# A minibinder against a Helicobacter dihydroneopterin aldolase/epimerase domain protein

The binder covered a largely helical surface of the target, a dihydroneopterin aldolase/epimerase domain-containing protein from Helicobacter. Nonpolar side chains lay in the middle, with charged residues around them and the target's C-terminal strand and tail along one edge.

Target sequence: MPQSYEIVLENLSTQVIIGTLPSERERAQRVRIEAYICYERDGEAFLDYAQVRESIITHLQQARYYLLEEACDGVVAMLCARFPLITKLTLTLKKPDIFQDCCVGIRKSYP

Starting binder, 94 residues: NERERRRREFRLFAFIFFIMRRVLRRHPRNPHAKELRPAFRQFQKVFAQFLEVREERGEGGDDGEEEELEELIRRVLKKAARLLKALAEKAENQ

The two are predicted to dock like this:
């Protein structure tokens, strides 16, 4: 019988170019990442959380998205294409440094 | 330039991926959804191949293999577009 598991990625941070403002296009800012990724195992296949983590960071650093919504869409599509064991995921991307009194972000669920 | 073209291609793949997924979720019993499901699975495999070739292409990949993959991509996208168009036309005629 297949067994279901969930990778929990919390407090992941990296510096990325993201946003529409001129300063945002020229200077990387901190993005905080949370991901909860369900997968099923049948046999020895598994979802490697180190590869998932590295893929998210590399993708965001290379893509230089304008909108957080675009970044969420792109990361989710990339993860689902690279890791076919994924059955369900929730991704949150935040810009913690743009307001003094809150941390704002966008969350996307798949499917 | 090559980097910008790769970004546009990725965005097209992501866009088509989510459209096909949304159609399959919203219209599971539609006859065209039954054809779309295997096309979606093939699209996903081709998308994964595209991502893998991109990583290797940073080192100067084989142009012949890239042309074959690009041709496969076009065929899969054309089939997906035809199926999505058929679904849209049927919805408007009802």

The binder's first helix laid Phe10, Phe17 and Phe18 across this surface, while its second contributed Gln44, Phe47, Leu51 and Glu55. Every structure and binding effect described here was computed, not measured.

## The patch around target Ala77 and Cys80

The first step changed binder Gln44 to Trp, and predicted affinity was far lower than that of the starting design. The glutamine, on the second helix, had hydrogen-bonded to the backbone of target Cys80. The variant had no reliable pose, so crowding by the bulky indole was only a possible explanation.

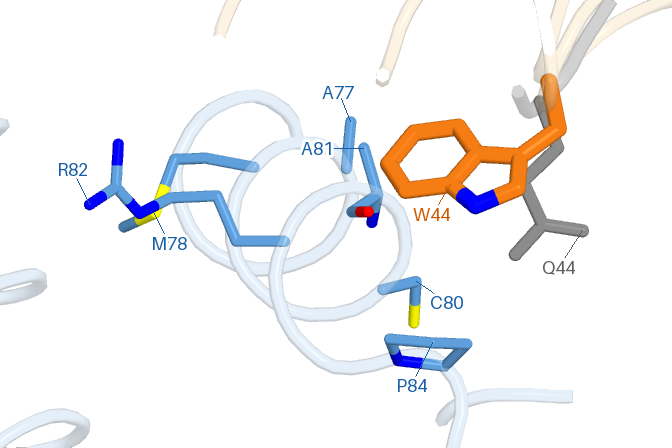
Gln44 to Trp, laid onto the earlier pose near target Cys80 and Ala81, with the old side chain gray, the new one orange and target residues blue. Here and below, any dashes link polar atoms that lie close in one sampled model; a bond that most other predictions lack is treated as absent in the text.

Following the replacement of binder Phe17 with Ala, computed affinity decreased sharply. The ring had rested on target Ala77, Cys80 and Tyr110. A methyl group presumably covered too little of that patch, and the complex could no longer be placed with confidence.

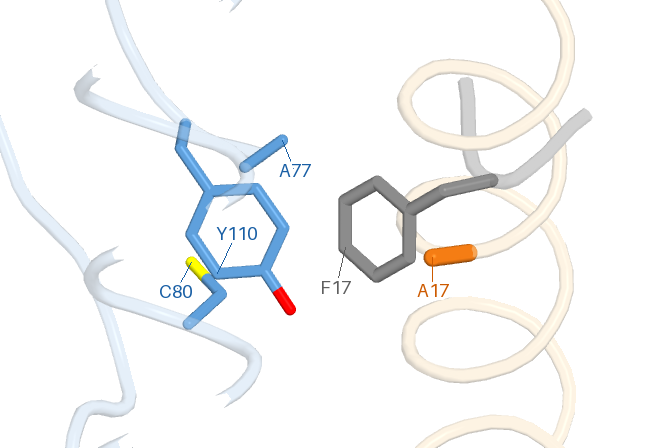
Phe17 to Ala beside target Ala77, Cys80 and Tyr110.

Taken on its own, Phe17 to Met was predicted to disfavor binding strongly. Methionine offered a long nonpolar side chain toward the same target residues, but the pose was again uncertain. Its flexibility may have made it a poor substitute for a rigid ring.

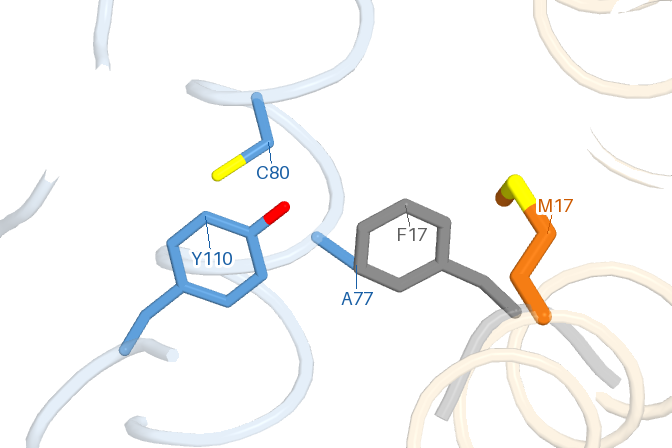
Phe17 to Met, laid onto the earlier pose by target Ala77, Cys80 and Tyr110.

In silico, binder Phe18 to Ser lowered affinity for the target. This neighboring ring had lain against target Asp73, Val76, Ala77 and Lys108. No dependable pose emerged for the variant, whose small, polar serine probably left the valine and alanine uncovered.

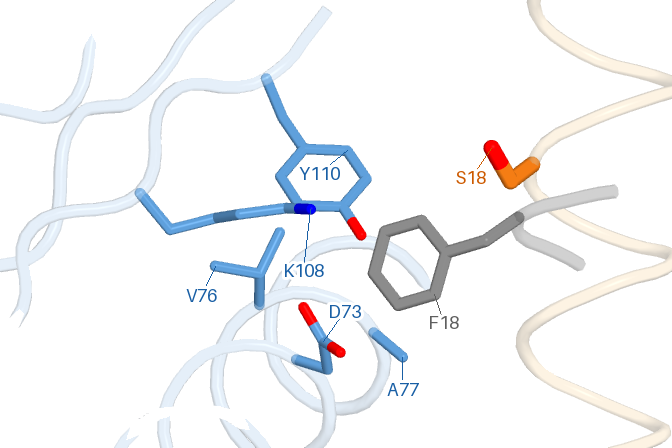
Phe18 to Ser near target Asp73, Val76, Ala77 and Lys108.

For Phe17 to Leu, the prediction was a steep decline from the starting design, again without a trustworthy pose. Since alanine, methionine and leucine all fell short, the target's Ala77, Cys80 and Tyr110 seemed to need the breadth of an aromatic ring, beyond simple hydrophobicity.

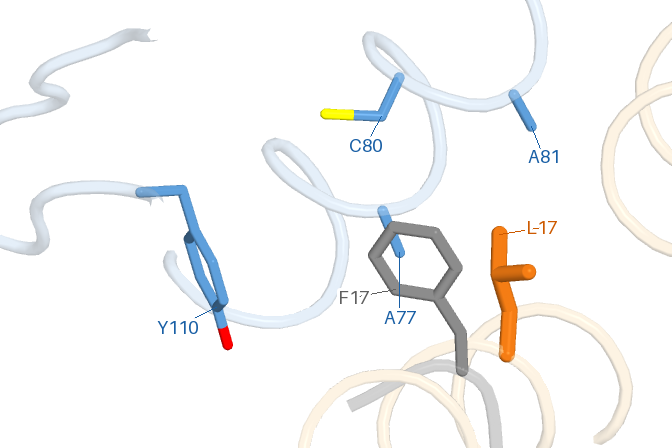
Phe17 to Leu beside target Ala77, Cys80, Ala81 and Tyr110.

Phe18 to Leu was predicted to make the binder far more potent at binding, and this replacement was carried forward. Leucine kept target Val76 and Ala77, exchanged the charged Asp73 and Lys108 for Cys80 and Tyr110, and formed a backbone hydrogen bond with Tyr110. Nearby, binder Arg22 gained a backbone hydrogen bond to Tyr110 and Arg21 settled against Cys80, while Arg25 lost its packing on target Pro111. Binder Phe10 shifted from target His59 and Gly74 toward Tyr65.

Set beside the serine result, this suggested that position 18 needed nonpolar bulk, but in a compact form that let the helix sit closer to the target's C-terminal end.

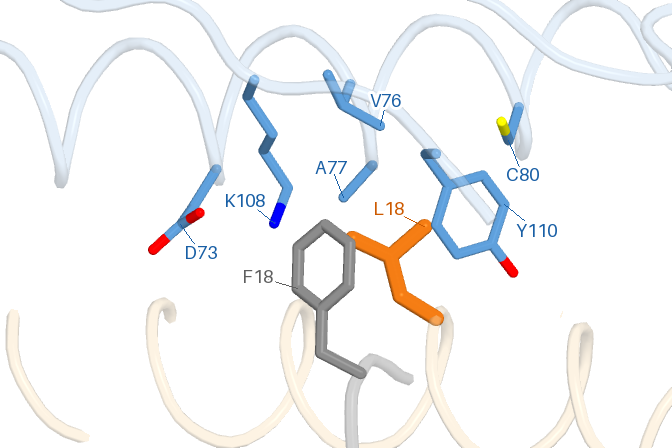
Phe18 to Leu among target Asp73, Val76, Ala77, Cys80, Lys108 and Tyr110.

## Target Met78 and the helix bearing His59 and Gln62

With binder Leu51 changed to Ile, modelled affinity was higher than that of the best design so far, and the isoleucine was kept alongside Leu18. The next steps built on this pair. Both isomers packed on target Met78 from the second helix, and binder Phe10 lost its packing on target Tyr65. The contacts did not explain the gain, though branching nearer the backbone may have fitted the methionine better.

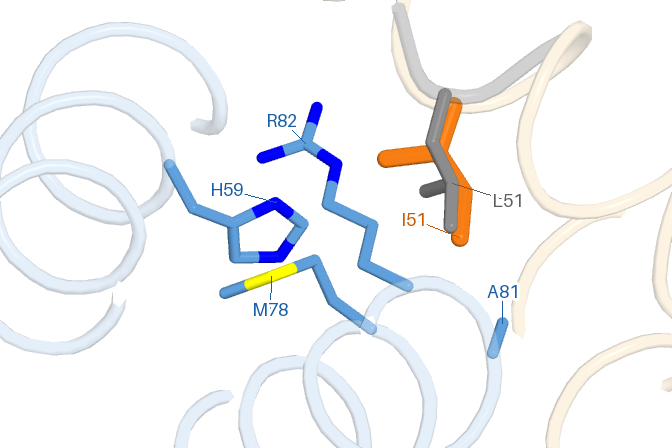
Leu51 to Ile near target His59, Met78, Ala81 and Arg82.

After binder Gly58 to Glu, predicted affinity was roughly maintained, and the replacement was not kept. This loop glycine had only grazed target Gln62, and the glutamate found no lasting partner, probably leaving its charge in solvent.

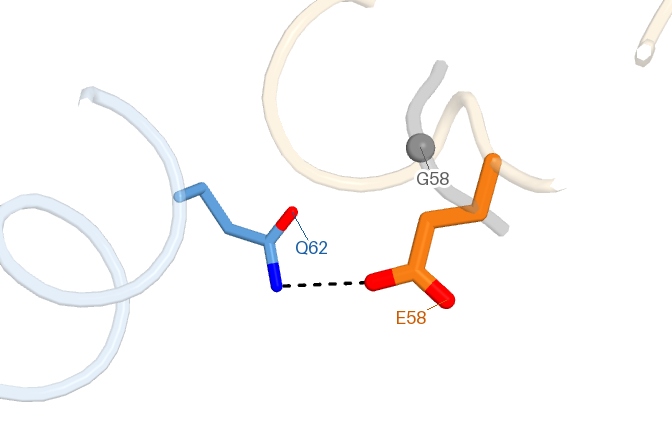
Gly58 to Glu near target Gln62.

Binder Phe10 to Tyr, by itself, appeared about neutral for computed binding. The phenylalanine had by then only brushed target His59, Tyr65 and Gly74. Tyrosine packed on His59 and Gly74 and hydrogen-bonded to the Gly74 backbone, while binder Glu55 gained contact with target Thr58. The new bond may merely have repaid the cost of taking a hydroxyl out of water. Phe10 stayed.

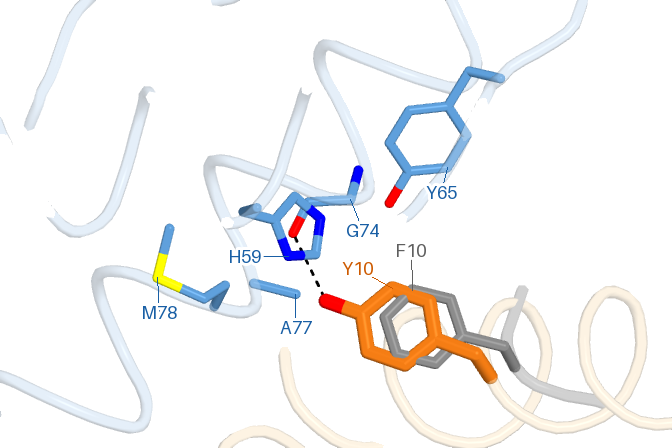
Phe10 to Tyr among target His59, Tyr65, Gly74 and Met78.

## The rim near target Ala81, Arg82 and Gln62

In the model, binder Gln44 to His did not appreciably alter affinity, so the glutamine remained. It now packed on target Ala81 and hydrogen-bonded to that residue's backbone, and histidine did both as well. Binder Arg21 gained a hydrogen bond to the target Pro84 backbone, while binder Ala48 and Glu55 lost packing on target Ala81 and Gln62, respectively. A medium-sized donor seemed to suit the site, although tryptophan had been tried only in the starting design.

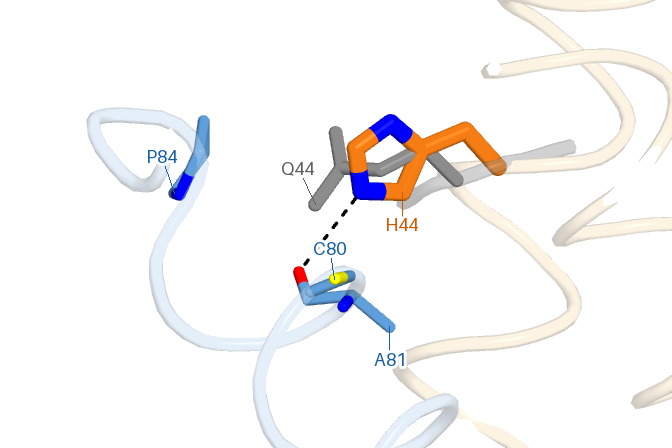
Gln44 to His beside target Cys80, Ala81 and Pro84.

Binder Glu52 to Asp brought no real departure in predicted affinity from the best design so far and was set aside. The glutamate, on the second helix, had scarcely reached target Arg82, whereas aspartate formed a salt bridge with it. Binder Glu55 already paired with that arginine, so another acid may have had little to add.

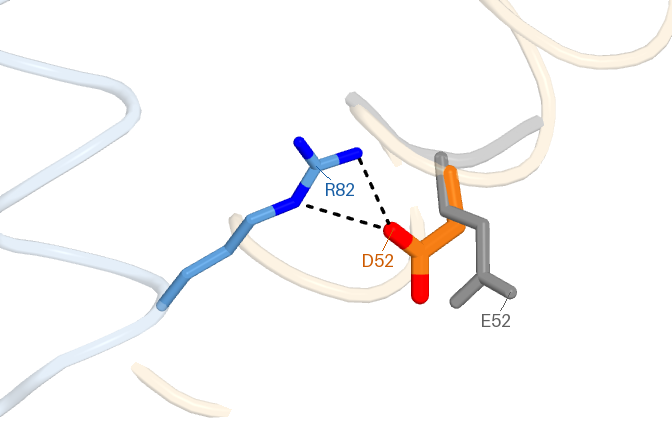
Glu52 to Asp beside target Arg82.

Binder Glu59 to Lys was expected to leave the design about equally potent at binding, and it was not adopted. Both side chains only skimmed target Gln62 from the loop, consistent with a position too peripheral for its charge to matter.

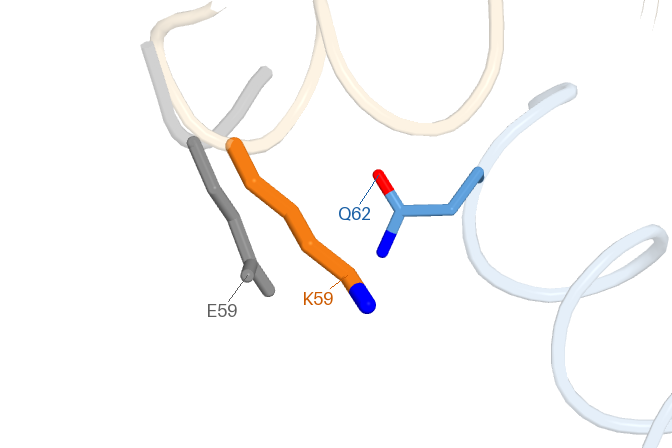
Glu59 to Lys near target Gln62.

## Along the binder's first helix, from target Glu70 to Pro111

The variant changing binder Arg11 to Trp had lower predicted affinity than the best design so far, and the arginine stayed. It had lain against target Glu70, whereas tryptophan lost that contact and made only a glancing one with target Asp73. A flexible, positive side chain likely suited this acidic stretch better than a neutral ring.

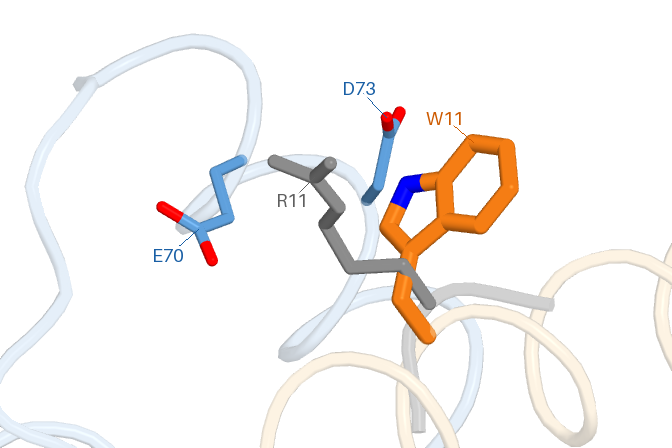
Arg11 to Trp near target Glu70 and Asp73.

Computed affinity held about steady following binder Phe15 to Leu, which was not retained. Neither side chain made persistent contact with the target, so the exchange that had mattered at position 18 apparently had no surface to act on here.

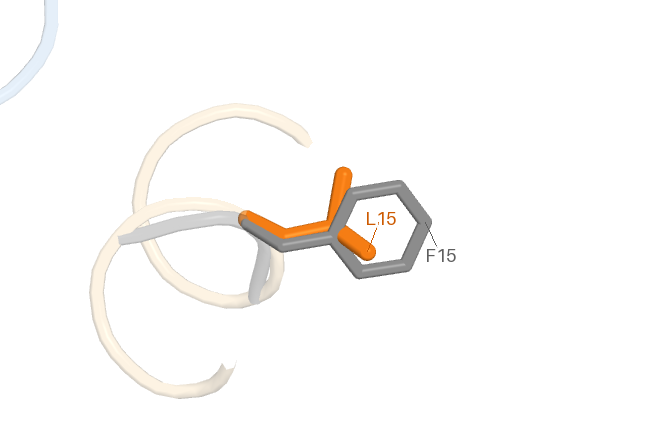
Phe15 to Leu, with no target residue close enough to be drawn.

Considered alone, binder Arg25 to His was predicted to be about neutral for binding and went no further. The arginine had only fleetingly met target Pro84, Ile86 and Thr87. Histidine had no stable contact, while binder Phe10 regained packing on target His59. Those light arginine contacts probably contributed little.

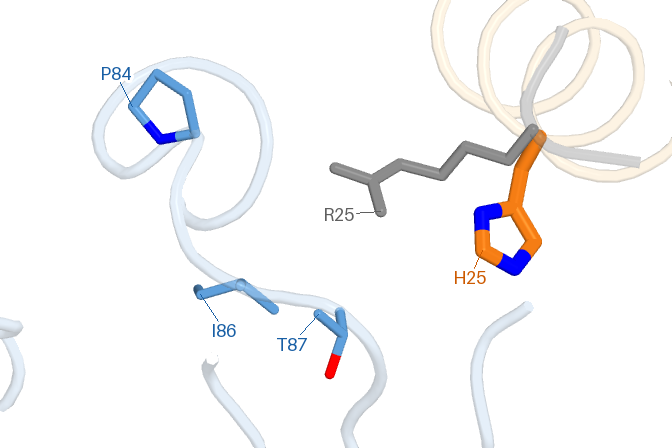
Arg25 to His near target Pro84, Ile86 and Thr87.

In silico, binder Arg22 to Lys left affinity essentially unchanged, and Arg22 remained. Lysine preserved both the packing on target Tyr110 and Pro111 and the backbone hydrogen bond with Tyr110, suggesting that the guanidinium group itself was dispensable.

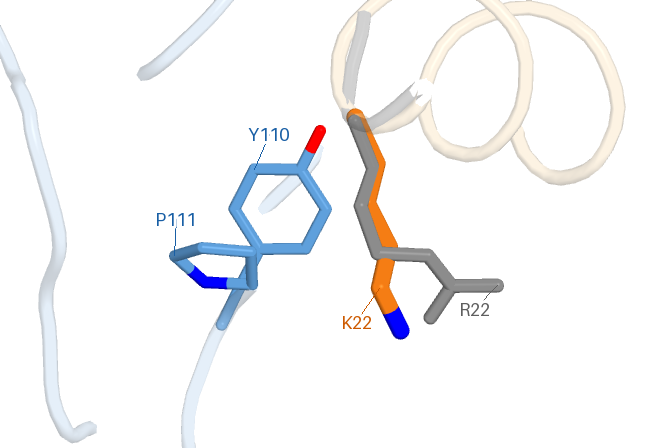
Arg22 to Lys against target Tyr110 and Pro111.

## Around target Gln62

For binder Glu59 to Arg, the forecast was about the same affinity as the best design so far, so the glutamate stayed. Arginine reached target Thr58 as well as Gln62, but only marginally. As with lysine, reversing the charge of this loop residue seemed immaterial.

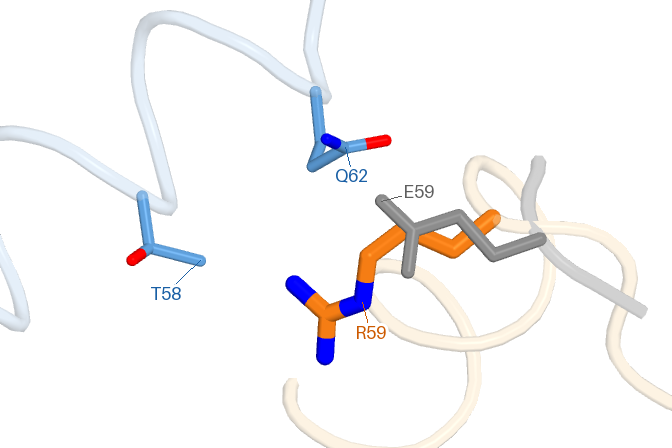
Glu59 to Arg near target Thr58 and Gln62.

Binder Glu55 to Pro was predicted to render the design far less potent at binding and was dropped. From the second helix, the glutamate had hydrogen-bonded to target His59, packed on His59 and Gln62, and formed a salt bridge with Arg82. Proline kept only a faint touch on Gln62, and new packing of binder Phe10 on target Gly74 did not compensate. Proline also disrupts helices, so the lost polar contacts could not be separated from a possible backbone effect.

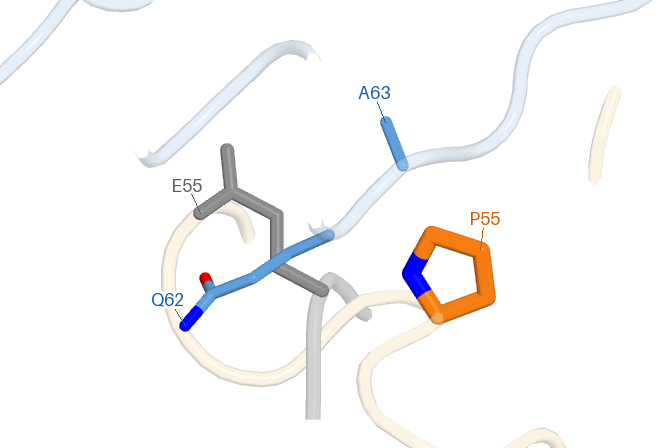
Glu55 to Pro near target Gln62 and Ala63, with the old binder laid onto the new pose.

## What this target wants from a binder

The best design overall carried Phe18 to Leu and Leu51 to Ile. Its predicted binding was far better than that of the start, and its interface was modelled with confidence.

Final binder: NERERRRREFRLFAFIFLIMRRVLRRHPRNPHAKELRPAFRQFQKVFAQFIEVREERGEGGDDGEEEELEELIRRVLKKAARLLKALAEKAENQ

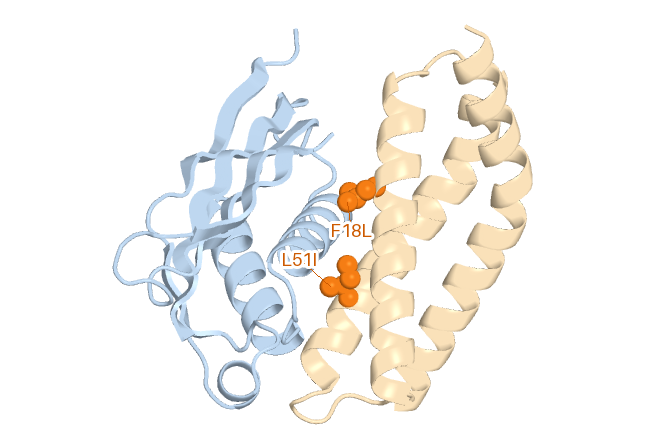
The whole final complex, with the target pale blue, the binder pale orange and the side chains that differ from the start as orange spheres.

The predictions favored a closely fitted nonpolar center. This meant an aromatic ring at binder position 17, finally over target Cys80 and Ala81; leucine at 18 against target Val76, Ala77, Cys80 and Tyr110; and isoleucine at 51 on target Met78. Binder Phe47 and Ala48 also covered this region but were never varied.

Around that center, they favored a medium-sized hydrogen-bond donor at binder position 44, arginine or lysine at 22 beside target Tyr110, arginine at 11 by target Glu70, and glutamate at 55 between target His59 and Arg82. Binder Arg7, salt-bridged to target Glu70, and Arg21, hydrogen-bonded to the target Ile86 backbone, went untested.

The replacements tried at binder positions 10, 15, 25, 52, 58 and 59 made little predicted difference, even when they added a hydrogen bond or salt bridge. The predictions argued against alanine, methionine or leucine at 17, serine at 18, tryptophan at 11 or 44, and proline at 55.